Biochemist: Which surface does this nanobody cover on its target, a DUF2442 domain-containing protein from Accumulibacter sp.?

Target: MDWEVLEARVLEHGRFHVKFADGLEGTVRFAPTAYRGVFAKLRDPEMFRQLYVNGYFVTWPGELDLAPDAMHHFIKESGEWLLQ

Starting nanobody: QVQLQESGGGLVAAGGSLRLSCAASGNTSGIFYMGWYRQAPGKERELVASILSGGGTRYADSVKGRFTISRDNAKNTVYLAMASLKPEDTAVYYCAARARLDGSDVPGMYQRKKYWGQGTQVTVSS

Here is the predicted structure of the unmutated complex.
């Protein structure tokens, strides 16, 4: 699949780099407003750093997922997915 | 919510075949993973086979070449075709699904939920 995530690496709190199976790379960034609902715990930098790739998508402990197709779309369009 | 209903279990002689079905109902649009697990008496539940919405499959080493998982997207149903059954395959087989539900109002941010069926008994006689 085009949007299979191969790896993800935390750059700083609220920002990480991702590489897809098709060779696309880019960044994902959390605006301060994105830390809400079940994702509010990621406001803690230690919790944020625990992201990992589960098969083909980015996730955090607690089953907090980012949709890889949306991620691929925005990174392809502009190099970055800003969550806000 | 998602409900899972298994069927197709039973008693079969060694060397025989069975086909398990798991039908998903309720809010199924977020399901991205379905799979089969089994638990023999006194043992831990173990993955048998799984299938992603994109079609990728995975199998336990002990069932490779004998079991096949498949999905009918129109029916929201996954199947486990079991061939060359052995007494060691005797277990309760559970269907599992993972879905993206409730998480955030930010598009693309989800909390994954796990759902389990009630299980169906497979007994392989020697």
């Amino acid at each position: 699949m085009d949007w299979e995530v191969l790896e993800a690496r935390v750059l700083e709190h609220g920002r990480f780099h991702v590489k897809f199976a098709d060779g696309l790379e880019g960044t994902v960034r959390f605006a301060p407003t994105a830390y809400r609902g079940v994702f509010a715990k990621l406001r803690d930098p230690e919790m944020f750093r625990q992201l990992y790739v589960n098969g083909y998508f980015v996730t955090w402990p607690g089953e907090l997922d980012l949709a890889p197709d949306a991620m691929h779309h925005f990174i392809k369009e502009s190099g970055e997915w800003l969550l806000q | 919510q998602v409900q899972l209903q298994e069927s197709g279990g039973g008693l079969v002689a060694a060397g025989g075949s069975l086909r398990l079905s798991c039908a998903a109902s309720g809010n199924t649009s977020g399901i991205f993973y379905m799979g089969w697990y089994r638990q023999a008496p006194g043992k831990e539940r173990e993955l048998v086979a799984s299938i992603l919405s994109g079609g990728g499959t995975r199998y336990a080493d002990s069932v490779k070449g004998r079991f096949t998982i498949s999905r009918d997207n129109a029916k929201n149903t996954v199947y486990l075709a079991m061939a060359s059954l052995k007494p060691e395959d005797t277990a309760v087989y559970y269907c599992a699904a993972r879905a993206r539900l409730d998480g955030s109002d930010v598009p693309g941010m989800y909390q994954r939920k796990k759902y389990w069926g009630q299980g169906t008994q497979v007994t392989v006689s020697s």

Structural biologist: Its CDR3 runs along the target's E63–L66 strand and reaches a hydrophobic patch around F39, while CDR2 meets target Y56. Numbering is sequential along each chain, not an antibody scheme. All structures and binding effects here are computed rather than measured, and may be mistaken. Each round modifies the working design, which changes only when a variant is predicted to beat it.

Biochemist: We begin with L52F+S104W+G108Y. L52 rests on target Y56, S104 grazes target R36 and F39, and G108 shares a backbone hydrogen bond with target A67. Might this variant bind more poorly?

Structural biologist: Yes, poorer binding is expected, and no reliable pose emerges. Every replacement adds bulk, so crowding is plausible.

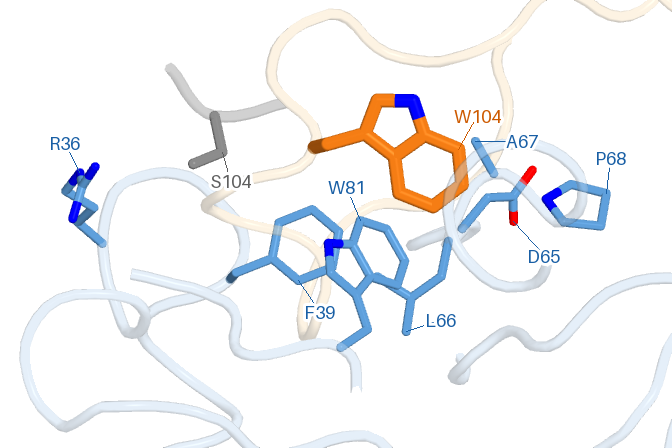
S104W overlaid on the earlier pose near target R36 and F39, with the old side chain gray, the new one orange and target residues blue. These views use one predicted model apiece and draw its polar contacts as dashes; the description keeps to bonds found in a majority of the models.

Biochemist: In L52P+P107R+Y110L, L52 again changes, along with P107, which brushes target W81, and Y110, which pairs backbones with target D65 and leans on A67. What's the verdict?

Structural biologist: Unfavorable: much weaker predicted binding, with the placement uncertain. Adding one proline and removing another may distort both loops.

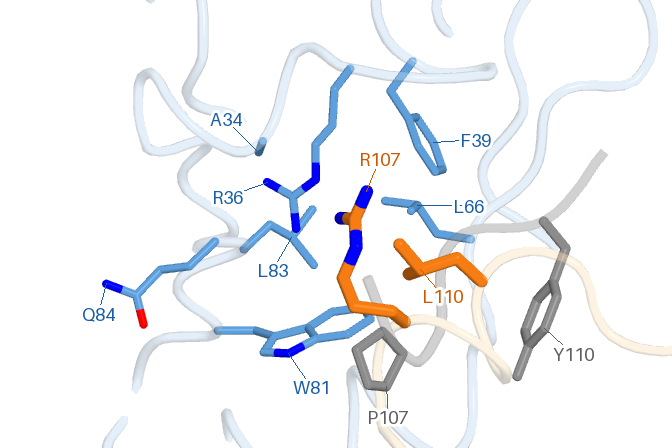
Y110L and P107R with target F39, L66 and W81.

Biochemist: R100 skims target Y56, and G103 makes a backbone hydrogen bond with target V38. Is R100F+G103S worth pursuing?

Structural biologist: No, it should bind far worse. Without a trustworthy pose, I can't tell which replacement is responsible.

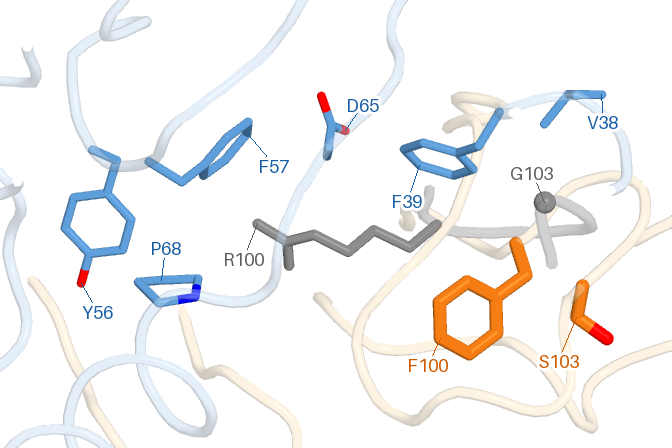
R100F and G103S with target V38, Y56 and F57.

Biochemist: G108F+M109V alters the glycine bonded to target A67 and the methionine nestled among target F30, F39, L66 and L83. Tighter or looser than the working design?

Structural biologist: Looser, by prediction, and it finds no clear position. Valine may be too short for that hydrophobic pocket, or phenylalanine too large beside it.

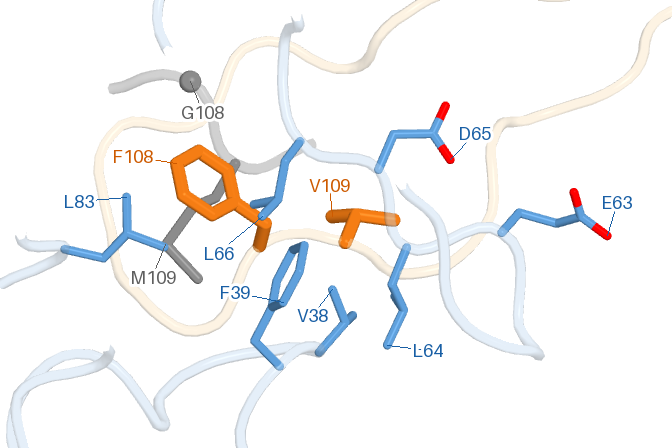
M109V and G108F overlaid on the earlier pose near target F39, L66 and L83.

Biochemist: Neither R58 in CDR2 nor K114 in CDR3 touches the target consistently. With R58Y+K114D, would binding suffer?

Structural biologist: No, it is predicted to improve, so this becomes the working design. Neither new residue makes a lasting contact; Y110 now rests against target D65, and R112 loses its hydrogen bond to target T59. Those contacts hardly explain the gain, though shedding positive charge might suit this acidic target.

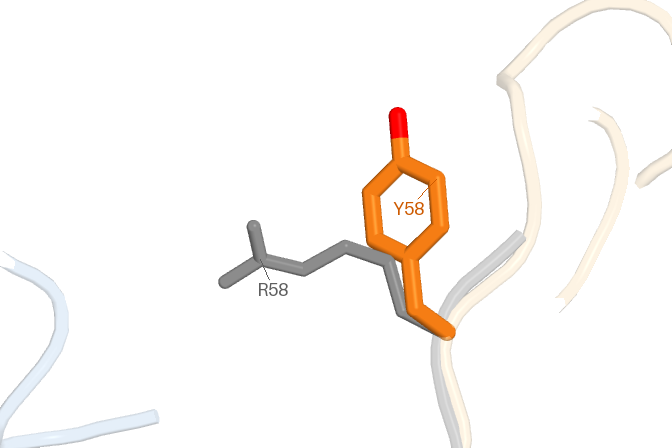
R58Y, with the old binder overlaid on the new pose and no target residue near enough to draw.

Biochemist: S104 now lies against target F39, and M109 still fills its pocket. Might S104E+M109N bind more poorly?

Structural biologist: Yes, far poorer binding is expected, with no dependable pose. A polar asparagine is probably ill suited to a pocket of phenylalanines and leucines, although the glutamate may contribute.

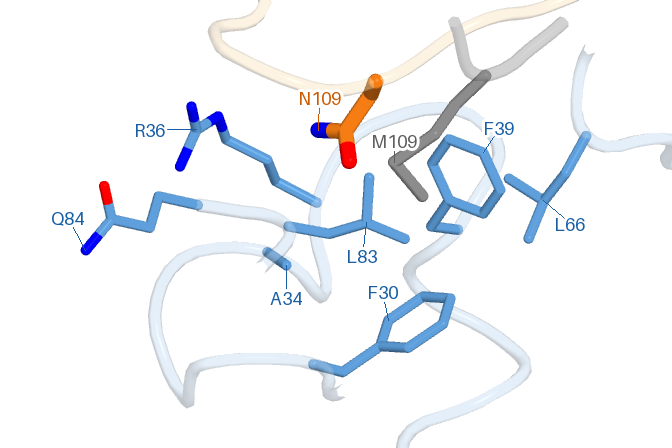
M109N with target F30, F39, L66 and L83.

Biochemist: D105 forms a salt bridge with target R36, while G108 and Y110 bond to the backbone of target A67 and D65. Your verdict on D105E+G108L+Y110G?

Structural biologist: Strongly unfavorable in the prediction, and the arrangement is unresolved. Moving the glycine along the loop may upset the backbone pairing.

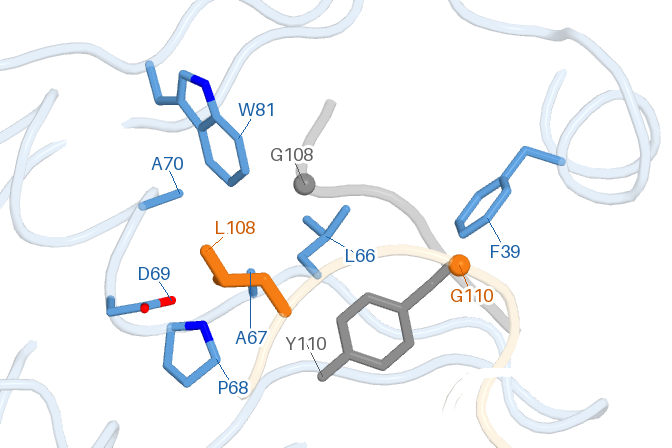
G108L and Y110G overlaid on the earlier pose near target L66, A67 and W81.

Biochemist: Y33A+R98E+D105M changes Y33, which has no stable contact, R98, which grazes target F57, and D105, the partner of target R36. Worth pursuing?

Structural biologist: Yes, it should bind far better, and we carry it forward. A33 and E98 lightly touch target Y56, and M105 only brushes R36, so that salt bridge is dispensable here. Framework Y37 gains a hydrogen bond to target N54, and Y58 settles onto target E4 and G55, while Y110 eases off D65. Removing the bulky Y33 may let this face approach, but no replacement is tested alone.

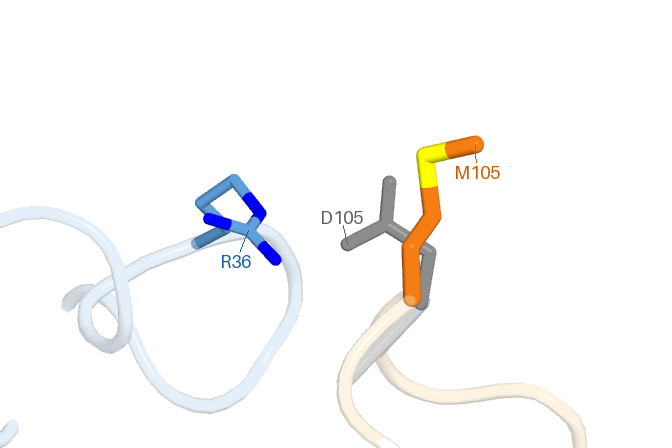
D105M with target R36.

Biochemist: T57 skims target M1 and E4, S104 skims R36 and F39, and Y110 lies along D65 and A67. Is T57S+S104Q+Y110R tighter or looser?

Structural biologist: Much looser, as modelled, with no convincing placement. Arginine may be a poor substitute for the ring against target A67.

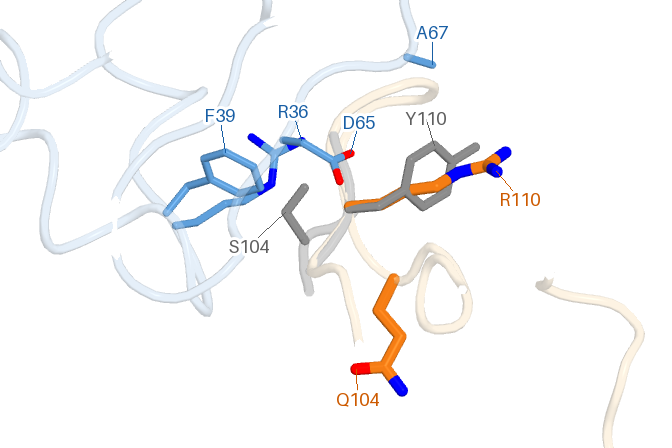
Y110R and S104Q with target R36, F39, D65 and A67.

Biochemist: T57Y+Y58R+G108L changes that lightly engaged threonine, the tyrosine covering target E4, G55 and Y56, and the glycine at A67. Would binding suffer?

Structural biologist: Yes, severely, the prediction says, and the pose is doubtful. Losing the ring at 58 or crowding 108 could each account for it.

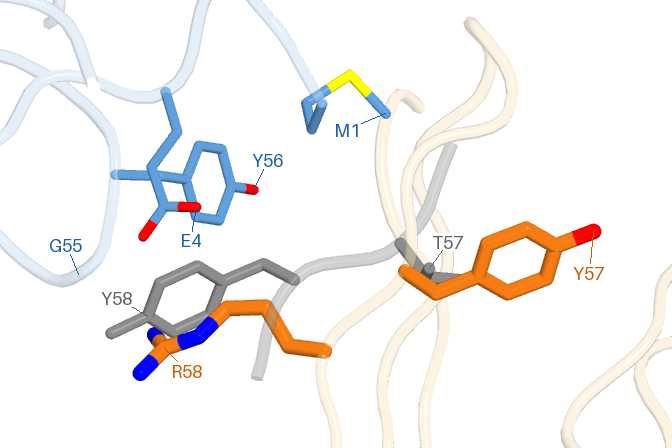
Y58R and T57Y with target M1, E4, G55 and Y56.

Biochemist: S50 and E98 both just reach target Y56. Might S50M+E98K bind more poorly?

Structural biologist: Yes, a large loss is expected. The binder shifts, M50 finds no regular partner, K98 grazes target F57, and Y37 lets go of target N54. Extra bulk or the reversed charge may displace this face.

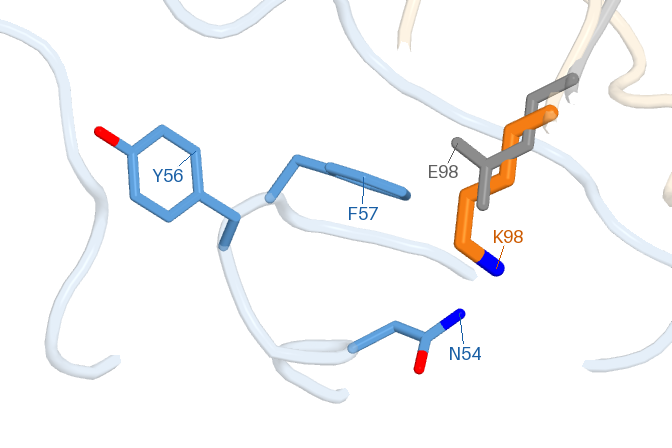
E98K with target N54, Y56 and F57.

Biochemist: Y58 sits on target E4, G55 and Y56, while G103 now only brushes target G37 and V38. What's the verdict on Y58V+G103A?

Structural biologist: Unfavorable: weaker predicted binding. V58 touches target W3, E4 and Y56 but misses G55, and A103 meets V38. The bond from Y37 to target N54 disappears, suggesting that this face seats less well.

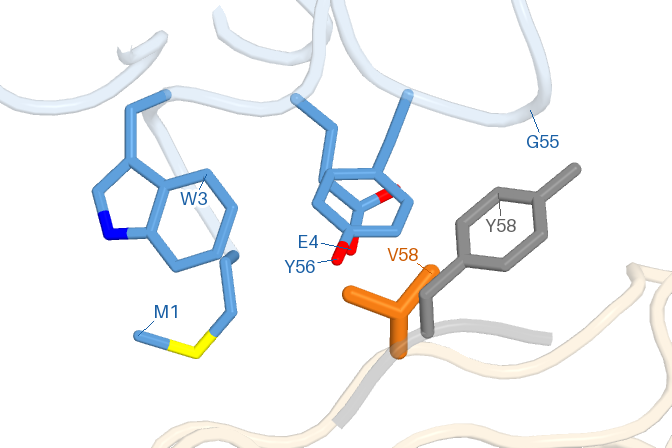
Y58V with target W3, E4, G55 and Y56.

Biochemist: F32L+Y58F+G108A alters F32, which skims target Y56 and D65, plus that same Y58 and the glycine bonded to A67. Worth pursuing?

Structural biologist: No, it is computed to bind far worse, despite new contacts. A108 keeps the backbone bond and reaches target W81, S50 bonds to Y56, and M105 and Y110 press on R36 and D65. But L32 disengages, F58 misses G55, Y37 loses N54 and V106 leaves Q84. The hydroxyl of Y58 may matter, though it isn't isolated.

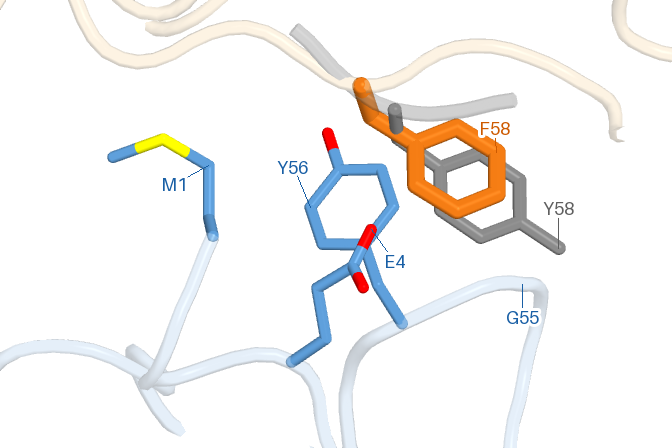
Y58F with target E4, G55 and Y56.

Biochemist: V106 rests on target Q84, and P107 grazes W81. Is V106F+P107N tighter or looser?

Structural biologist: Neither; predicted affinity roughly matches the working design, which stays. F106 lies against target R36, N107 brushes W81 and L83, Y110 adds a hydrogen bond and packing with D65, and Q111 meets L64. This part of the loop seems able to trade contacts.

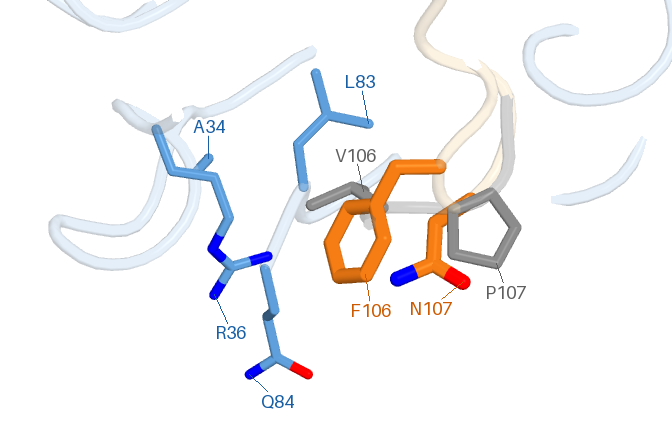
V106F and P107N with target A34, R36, L83 and Q84.

Biochemist: G54 in CDR2 has no consistent partner, and S104 lightly touches target R36 and F39. With G54D+S104D, would binding suffer?

Structural biologist: No, it should improve, and both replacements join the working design. D104 lies against target R36 and forms a salt bridge, while D54 only grazes W3. V106 gains target A34, and Q111 loses its bond to the G62 backbone. The charge pair is the likeliest cause, though the replacements come together.

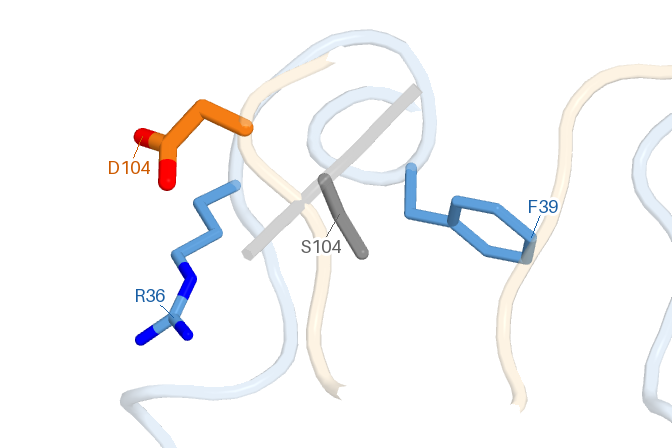
S104D with target R36 and F39.

Biochemist: S50 skims target Y56, M109 occupies the hydrophobic pocket, and Q111 leans on target V38. Might S50F+M109W+Q111L bind more poorly?

Structural biologist: Yes, much poorer binding is expected, with no credible pose. Rigid rings may not fit where a small serine and a flexible methionine do.

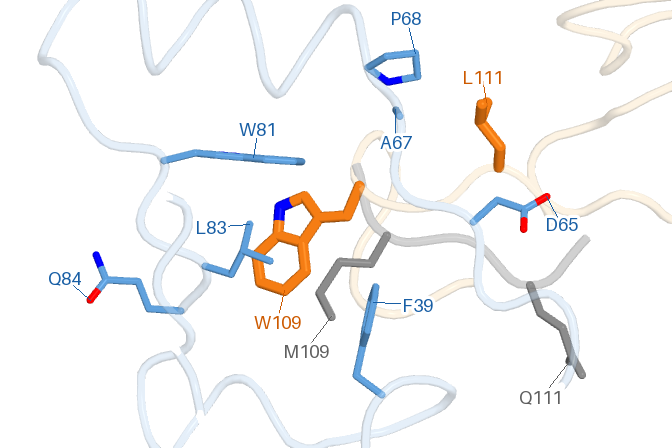
M109W and Q111L with target F39, D65, W81 and L83.

Biochemist: D104 pairs with target R36, V106 contacts A34, L83 and Q84, and Q111 meets V38. The verdict on D104I+V106I+Q111R?

Structural biologist: Very unfavorable, by prediction. The binder moves, none of the new residues holds a contact, and M105 comes off target F39. Losing the salt bridge probably contributes.

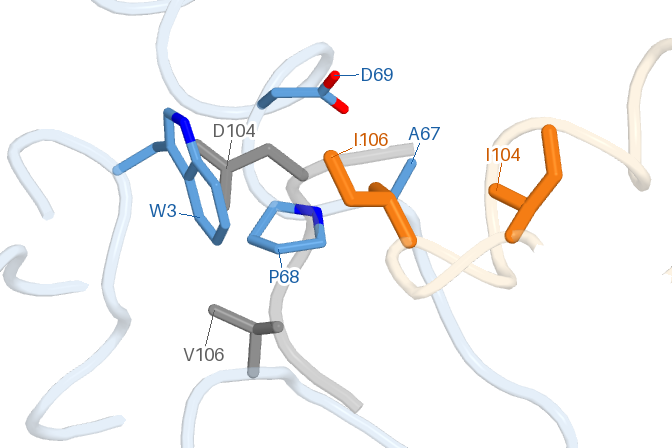
V106I and D104I, with the old binder overlaid on the new pose, and target W3, A67, P68 and D69.

Biochemist: S50 and P107 brush target Y56 and W81 respectively, and Y110 lines D65 and A67. Is S50I+P107L+Y110Q worth pursuing?

Structural biologist: No, it should bind far worse, and its position is unclear. Enlarging 50 or removing the ring at 110 could be responsible; both recur in variants that fare badly.

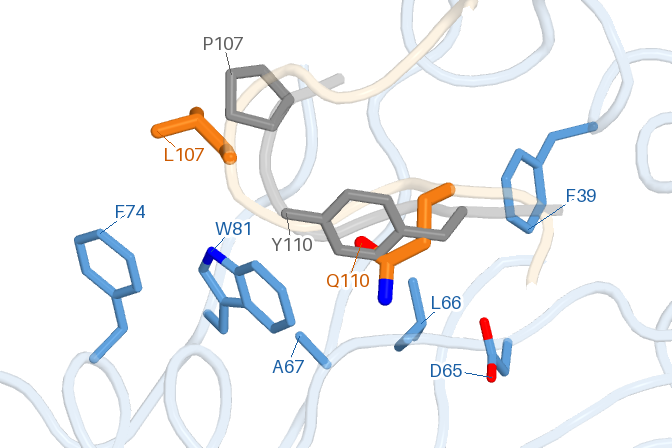
Y110Q and P107L with target D65, A67 and W81.

Biochemist: F32 grazes target Y56 and D65, binder G56 grazes target M1, and Y58 covers E4, G55 and Y56. Is F32A+G56P+Y58S tighter or looser?

Structural biologist: Far looser, as computed. None of the new residues stays in contact, and Y37, L47 and L52 lose target N54, Y56 and W3 respectively. D104, M105 and Y110 gain contacts with target R36, V38 and D65, but these apparently cannot offset the CDR2 face lifting away.

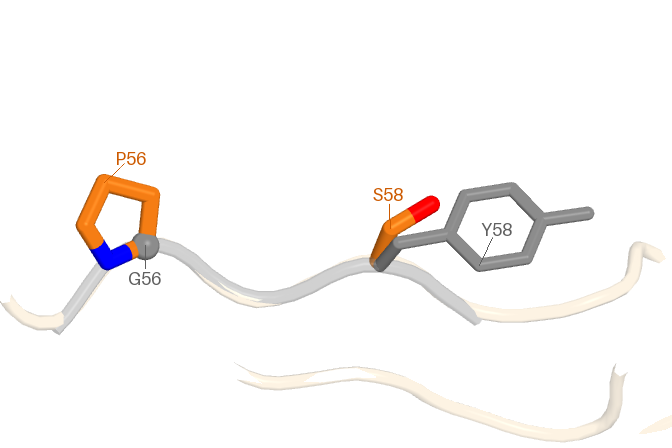
Y58S and G56P, with the old binder overlaid on the new pose and no target residue near enough to draw.

Biochemist: Which design comes out best overall?

Structural biologist: The one carrying Y33A+G54D+R58Y+R98E+S104D+D105M+K114D. It is predicted to bind far better than the start, with a confidently modelled interface.

Final nanobody: QVQLQESGGGLVAAGGSLRLSCAASGNTSGIFAMGWYRQAPGKERELVASILSDGGTYYADSVKGRFTISRDNAKNTVYLAMASLKPEDTAVYYCAAEARLDGDMVPGMYQRKDYWGQGTQVTVSS

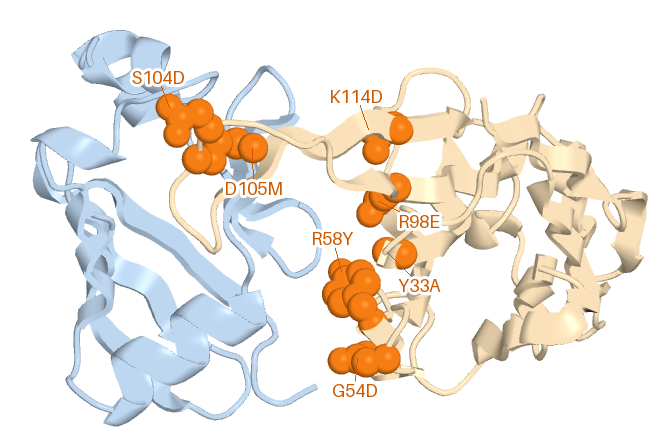
The whole final complex, with the target pale blue, the binder pale orange and side chains that differ from the start as orange spheres.

Biochemist: So what does this target want from a binder?

Structural biologist: The predictions favor a CDR3 whose G108, Y110 and R112 pair backbones with target A67, D65 and E63, with R112 also forming a salt bridge to D65. They favor a flexible hydrophobic methionine at 109 in the F30, F39, L66 and L83 pocket, M105 against F39, and an aspartate at 104 facing R36. On the other face, they favor tyrosine at 58 over target E4, G55 and Y56, leucines at 47 and 52 against Y56, and Y37 bonded to N54.

They argue against enlarging S50 or G108, replacing M109, Y110 or Y58, and restoring positive charge at 98, although these replacements always come with others. Positions 106 and 107 tolerate some change, and D114 sits near the like-charged target E63, a possible repulsion that remains untested on its own.